The target is a bacterial protein annotated as part of a plasmid stabilization system. Its binding site is largely helical, bordered by a strand, and combines aromatic side chains with basic and acidic ones.

Target sequence: MREISFSSSFKRSFKKRIKGNVDLEAKFWQKVERFTADPFDQSLKTHKLSGKLDELWSFSVDYDARVLFYFTDEGNAVFVDIGSHDEVY

The starting design, a minibinder of 77 residues: PPDVDFTGGPVKIELPGGYYVIVMDLDDPEDDIDDLIVFVFEYKGDDADLIAVEDVPASWTEDDVTRLALRIVRAYQ

Backbone model:
């Protein structure tokens, strides 16, 4: 099973933008379950970022919220940011 | 069974009766806040309902979290 790690920046963004919003927290974990099974599940709308955010990827939690992450050499994932489109791009 | 390390990423704990727990470590060396978030879910086919969210001390073990979650499930039923 693919392991997921949270960077310090992800933890701060989660506390600031997500924590306390019960519906969004529930959706986040539902998407993380899908991500763990298949990072490219169609419901996640996963895509690689271009240009200045090279090597970063994004998946959708909600129409207003996305996760930024990268893959490690071992094939695991590190989540680095979460928030709205304007907050994470 | 090995000790569960909550640092770095989420930990899933299966519970009897069709429930599970997700534990997220929010401890960040760059701030002084030292806590875990515990999410308790009920399986609903392919989906799950979130039935509780609890902040608990970062010193809690998997056994501590499991005991809390079982109390929550009993009260929920």
């Amino acid at each position: 099973m693919r392991e997921i790690s949270f960077s310090s920046s992800f933890k701060r963004s989660f506390k600031k933008r997500i924590k306390g919003n019960v519906d969004l927290e529930a959706k986040f974990w539902q998407k993380v379950e899908r991500f763990t099974a298949d990072p490219f599940d169609q419901s996640l709308k996963t895509h690689k970022l271009s240009g200045k955010l090279d090597e970063l990827w994004s998946f959708s939690v909600d129409y207003d919220a996305r996760v930024l992450f990268y893959f490690t050499d071992e094939g695991n994932a590190v989540f680095v940011d979460i928030g709205s489109h304007d907050e994470v791009y | 069974p090995p000790d569960v390390d909550f640092t770095g990423g989420p930990v899933k704990i299966e519970l009897p009766g069709g429930y599970y727990v997700i534990v997220m470590d929010l401890d960040d060396p760059e701030d002084d806040i030292d806590d875990l978030i515990v999410f308790v879910f009920e399986y609903k086919g392919d989906d799950a309902d979130l039935i509780a969210v609890e902040d608990v001390p970062a010193s809690w073990t998997e056994d501590d979290v499991t005991r809390l979650a079982l109390r929550i499930v009993r009260a929920y039923q």

On the target, Phe6, Phe14 and Trp29 supply aromatic surface, while Lys11, Arg12, Lys15 and Lys19 carry positive charge and Glu25 and Glu33 negative charge. All structures and outcomes described here are computed, not measured. Each trial makes one mutation in the reference, the best design so far, which at first is the starting design.

## Trial 1: E30W

With E30W, in a binder loop, predicted affinity falls. Glu30 forms a salt bridge with target Arg12, which a neutral indole cannot replace. Losing that pair may account for the result, but the variant cannot be placed reliably on the target, so its contacts are uncertain.

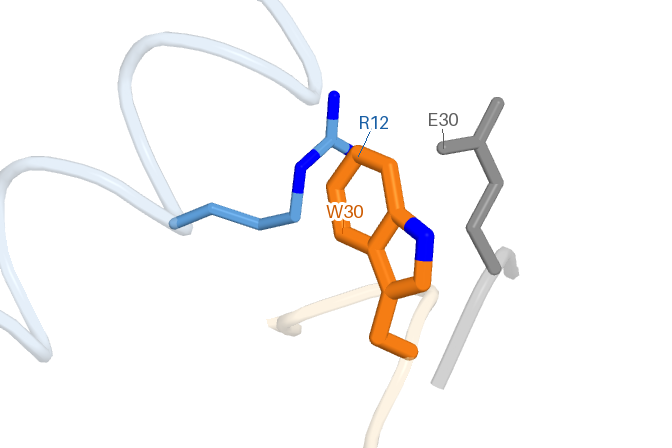
E30W near target Arg12, with the variant overlaid on the reference pose, the old side chain gray, the new one orange and the target residue blue. Only one of the repeated predictions is pictured each time, with dashes for its possible hydrogen bonds; a bond that most other predictions lack is treated as absent in the text.

## Trial 2: F39Y

F39Y, in the binder's third strand, is predicted to bind much more tightly. Phe39 lies against target Glu25 and Trp29. Tyrosine keeps both contacts and adds a hydrogen bond to Glu25, while binder Phe41 gains contact with target Ala26. The likely advantage is a hydroxyl that finds a polar partner at no cost to the ring's packing. This variant becomes the reference.

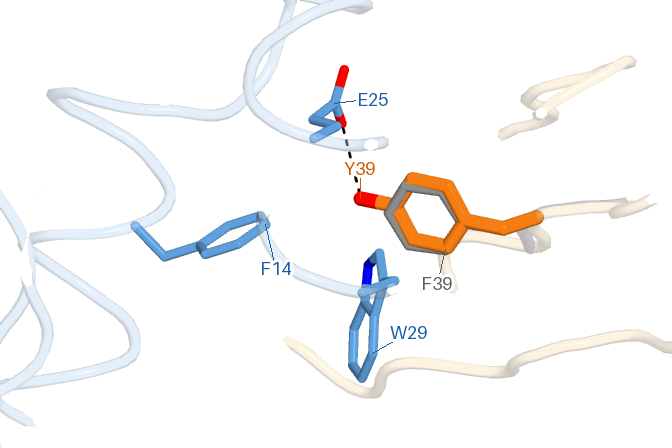
F39Y with target Phe14, Glu25 and Trp29.

## Trial 3: M24L

The predicted effect of M24L, in the second strand, is negative. Like methionine, leucine touches target Phe6, Phe14 and Trp29. Elsewhere, binder Gly8 and Leu26 lose backbone hydrogen bonds to target Phe6 and Lys15, and binder Pro10 leaves target Ile4, although binder Thr7 gains a backbone hydrogen bond to target Lys11. A branched side chain may fit these rings less easily than flexible methionine, displacing its neighbours.

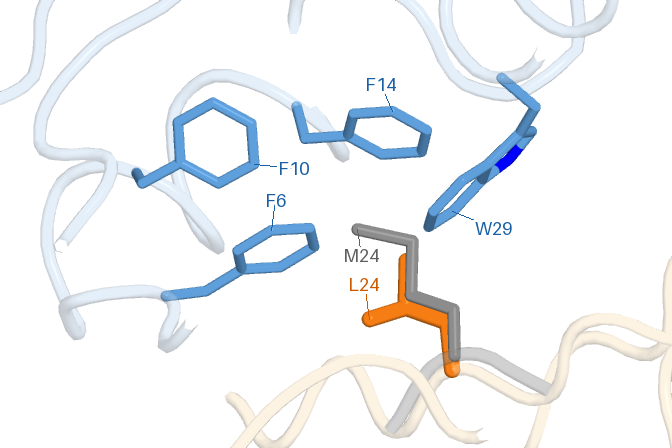
M24L among target Phe6, Phe10, Phe14 and Trp29.

## Trial 4: G8N

The loop mutation G8N leaves predicted affinity about the same. Gly8's main-chain hydrogen bond with target Phe6 gives way to contact between Asn8 and target Glu3. Binder Pro10 loses target Ile4, and binder Asp25 exchanges its backbone hydrogen bond to target Lys11 for a salt bridge. The changes may offset one another, and the reference keeps glycine.

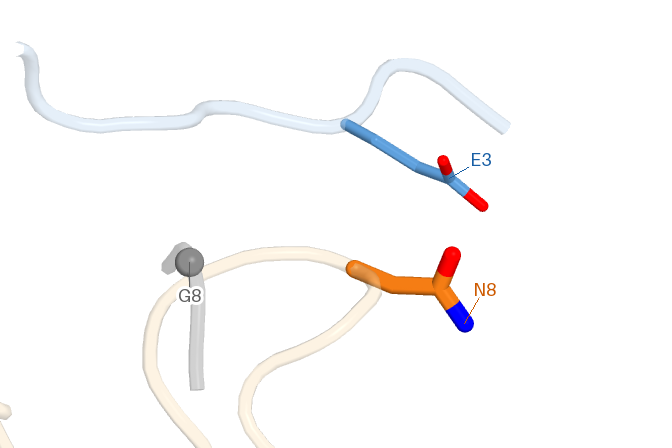
G8N beside target Glu3, with the earlier binder overlaid on the new pose.

## Trial 5: D47E

D47E, in the fourth strand, has a neutral predicted effect. Asp47 only grazes target Gln30, and the longer glutamate finds no lasting partner. Neither acid appears to contribute much from this peripheral position.

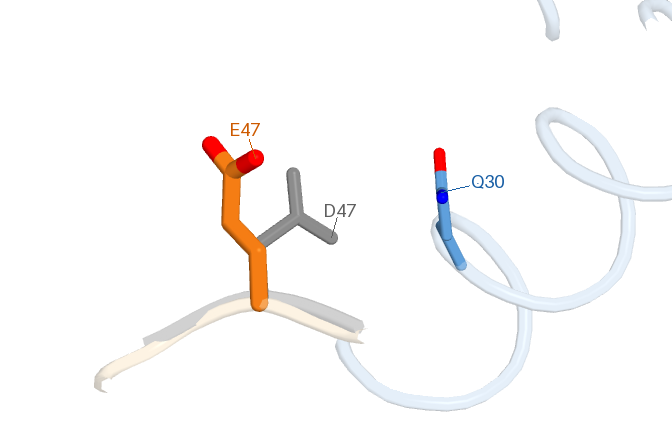
D47E and target Gln30.

## Trial 6: I37L

The third-strand variant I37L is predicted to bind about as tightly as the reference. Both isomers rest against target Lys19, whose methylene groups offer a nonpolar surface. That flexible partner seems indifferent to where the binder's side chain branches.

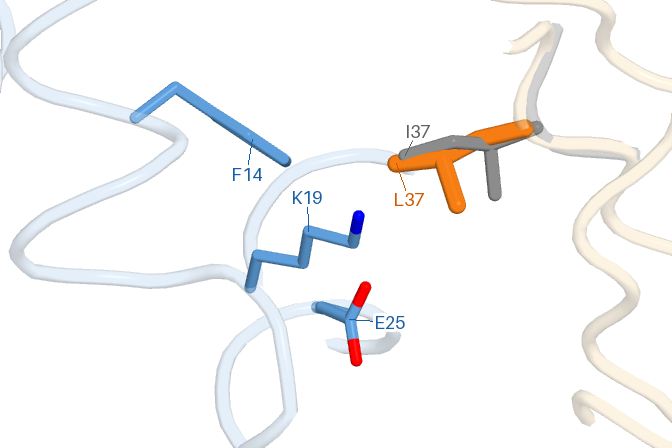
I37L with target Phe14, Lys19 and Glu25.

## Trial 7: L26D

Predicted affinity decreases with L26D, in the second strand. Leu26 nestles against target Lys11, Phe14 and Lys15 and makes a backbone hydrogen bond to Lys15. Aspartate instead meets target Lys19 in a salt bridge, and binder Asp28 loses its pairing with target Arg12. The new charge pair apparently cannot repay the lost contacts, even in such basic surroundings.

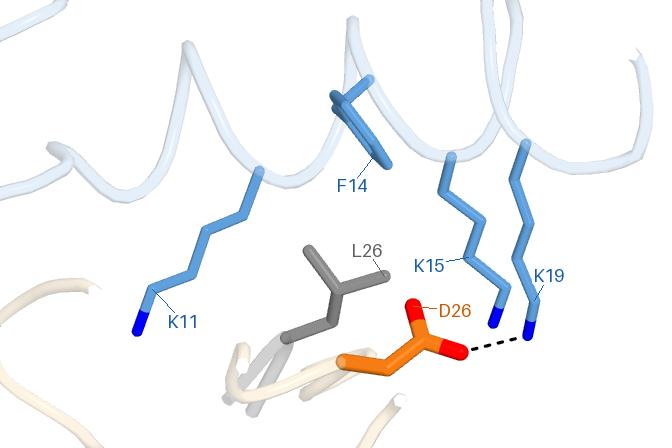
L26D among target Lys11, Phe14, Lys15 and Lys19.

## Trial 8: M24G

M24G removes a second-strand side chain, and predicted affinity falls sharply. Where methionine spans target Phe6, Phe14 and Trp29, glycine scarcely reaches Trp29. The binder shifts: its Gly8 bonds to the backbone of target Ile4 instead of Phe6, and its Pro10 trades target Ile4 and Phe6 for Val32 and Glu33. An unfilled space among the aromatic rings is the probable cause, perhaps compounded by a more flexible strand.

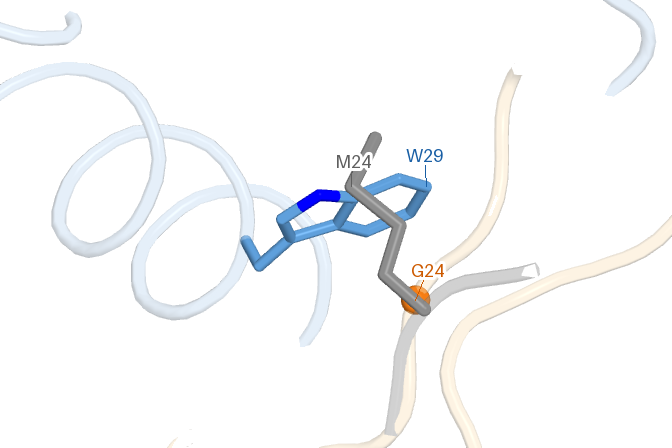
M24G and target Trp29, with the earlier binder overlaid on the new pose.

## Trial 9: Y20W

Y20W, also in the second strand, is predicted to bind far more weakly. In the reference, Tyr20 leans on target Glu33, whereas tryptophan holds no consistent contact with the target. The larger ring may not fit, though this local loss does not fully explain so large an effect.

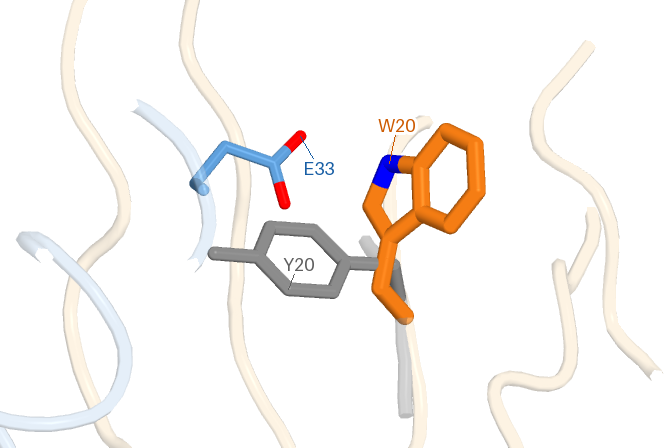
Y20W and target Glu33.

## Trial 10: P10F

Predicted affinity is essentially unchanged by the loop mutation P10F. Phenylalanine keeps proline's contacts with target Ile4, Phe6 and Trp29 and also reaches Val32, while binder Leu26 loses its backbone hydrogen bond to target Lys15. There seems to be room for a larger nonpolar group but no net reward, so proline stays.

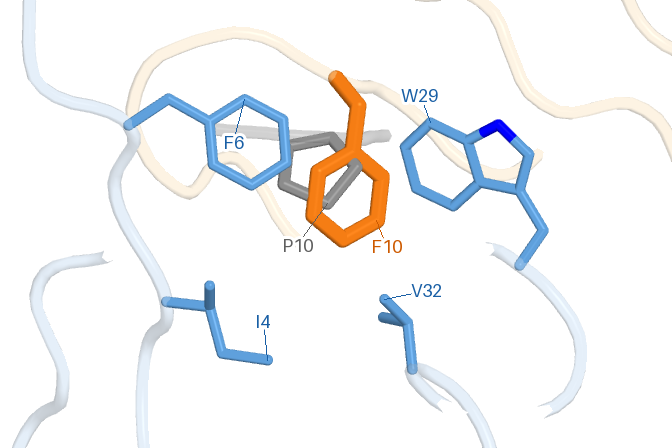
P10F with target Ile4, Phe6, Trp29 and Val32.

## Trial 11: D27W

D27W, in the second strand, makes no appreciable difference to predicted affinity. Both residues hydrogen-bond to target Lys11 through the backbone. An interaction that needs no particular side chain plausibly explains why such a different residue is tolerated.

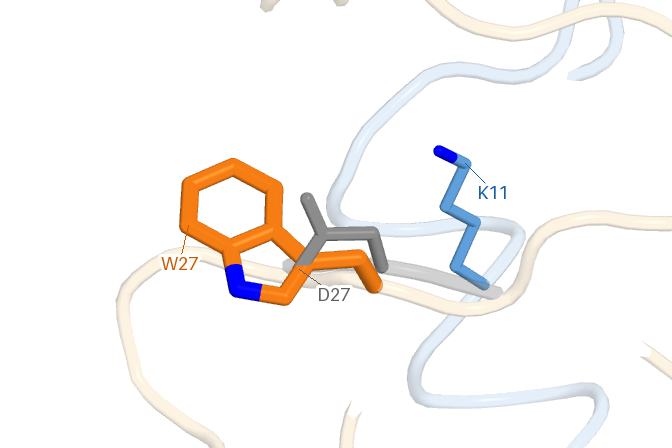
D27W beside target Lys11.

## Trial 12: M24Y

For M24Y, the predicted effect is strongly negative. Tyrosine still meets target Phe6, Phe14 and Trp29 and adds Lys11. As with leucine, however, binder Gly8 and Leu26 lose their backbone hydrogen bonds to the target, and binder Pro10 parts from target Ile4. Taken together, the substitutions suggest that position 24 must fill this space with an adaptable shape, which a rigid ring lacks.

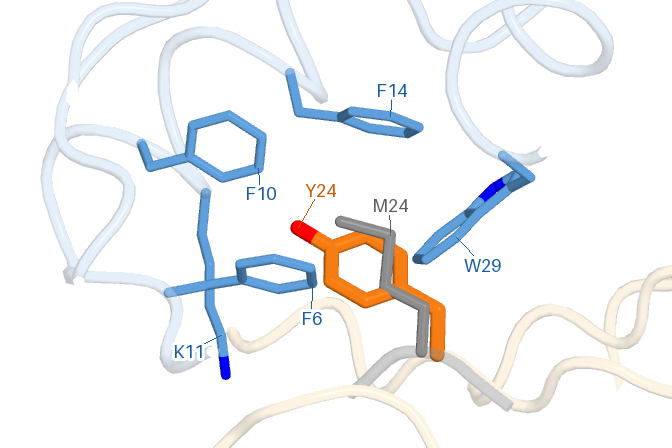
M24Y among target Phe6, Phe10, Lys11, Phe14 and Trp29.

## Trial 13: K12H

With K12H in its first strand, the binder is predicted to bind more weakly. Lys12 runs alongside target Glu33 and forms a salt bridge with it. Histidine keeps no stable contact, and binder Phe41 loses target Ala26. Being shorter and mostly uncharged, histidine probably lacks both the reach and the charge that the carboxylate favors.

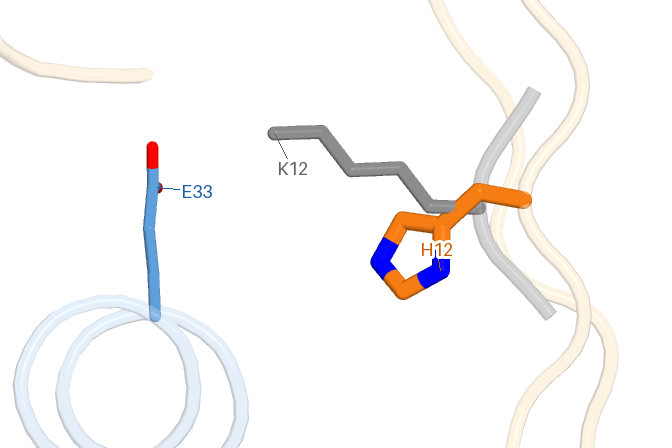
K12H and target Glu33.

## Trial 14: Y20P

Predicted affinity decreases greatly with Y20P. Tyrosine's contact with target Glu33 disappears, as does the salt bridge from binder Lys12 to that residue. Binder Pro10 and Phe41 also lose target Ile4 and Ala26, respectively. Proline lacks an amide hydrogen and may distort the strand. Since tryptophan also fares badly, the particular fit of tyrosine probably matters too.

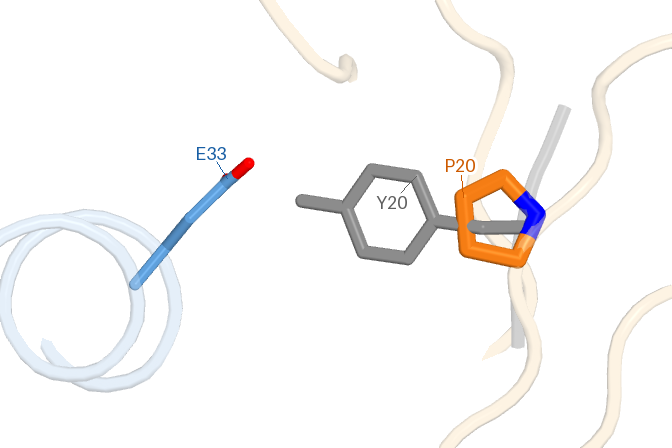
Y20P and target Glu33.

## Trial 15: L26E

L26E places a longer acid at position 26, and predicted affinity falls. Glutamate pairs with target Lys19 but gives up leucine's contacts with target Lys11, Phe14 and Lys15. Binder Asp25 loses its backbone hydrogen bond to target Lys11, and binder Asp28 its salt bridge with target Arg12. The agreement between the two acids suggests that nonpolar packing is worth more here than charge pairing.

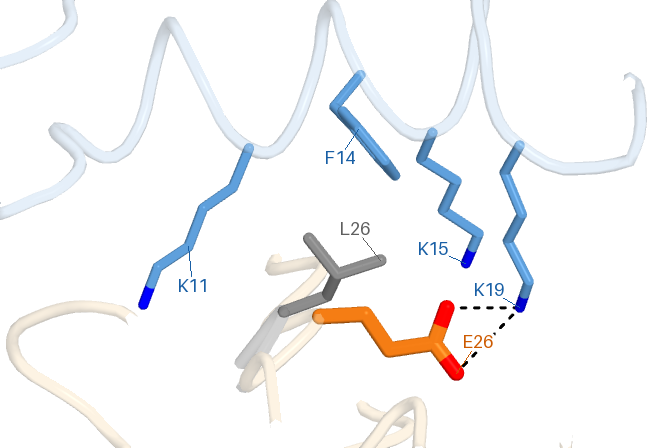
L26E among target Lys11, Phe14, Lys15 and Lys19.

## Trial 16: D25H

With D25H, in the second strand, predicted affinity rises. Histidine keeps aspartate's backbone hydrogen bond to target Lys11, so the differences lie elsewhere. Binder Asp27 and Asp28 gain salt bridges with target Lys11 and Lys15, respectively, and binder Ile33 settles against Lys15, while binder Gly8 and Leu26 lose their backbone hydrogen bonds to the target. Removing one charge from a crowded acidic stretch may let the neighbouring acids pair more effectively. This variant becomes the reference.

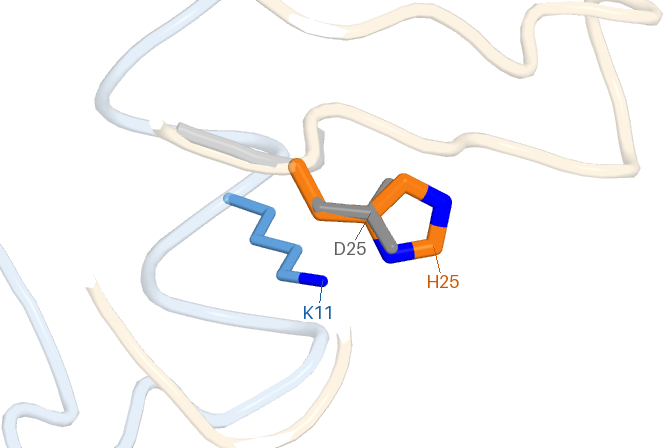
D25H beside target Lys11.

## What the target wants from a binder

The best design overall carries F39Y and D25H. It is predicted to bind much more tightly than the starting design, and its interface is modelled with confidence.

Final sequence: PPDVDFTGGPVKIELPGGYYVIVMHLDDPEDDIDDLIVYVFEYKGDDADLIAVEDVPASWTEDDVTRLALRIVRAYQ

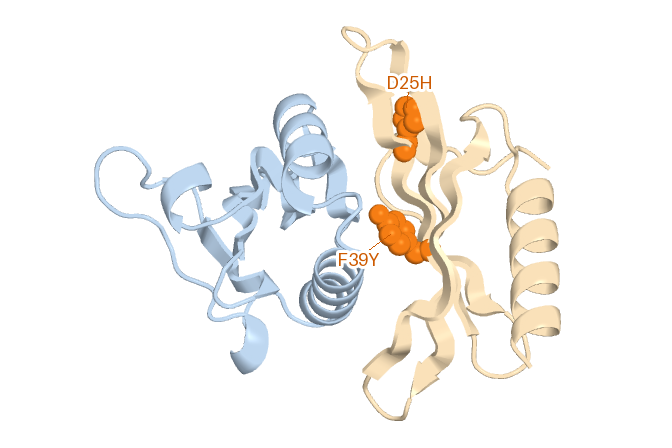
The final complex, with the target pale blue, the binder pale orange and the side chains changed by F39Y and D25H shown as orange spheres.

The predictions favor a closely fitted nonpolar surface around target Trp29, supplied by binder Pro10, Ile22, Met24, Tyr39 and Phe41. Position 24, which also meets target Phe6 and Phe14, does best with flexible methionine, ahead of leucine and far ahead of glycine or tyrosine. At position 39 they favor a ring that can also hydrogen-bond to target Glu25.

Near target Glu33, the preferred binder residues are a long, positive lysine at 12 and tyrosine at 20. Tyr20 is not among the final design's steady contacts, so its role may be partly structural. Along the target's basic patch, the predictions favor nonpolar leucine at binder position 26 and histidine over aspartate at 25, with binder Asp27, Asp28, Asp31 and Asp55 pairing with the lysines. The substitutions tried at binder positions 8, 10, 27, 37 and 47 make little difference.

The changes to avoid, by these predictions, are emptying or stiffening position 24, putting tryptophan or proline at 20, giving up the charged residues at 12 or 30, and trading the packing of Leu26 for a salt bridge.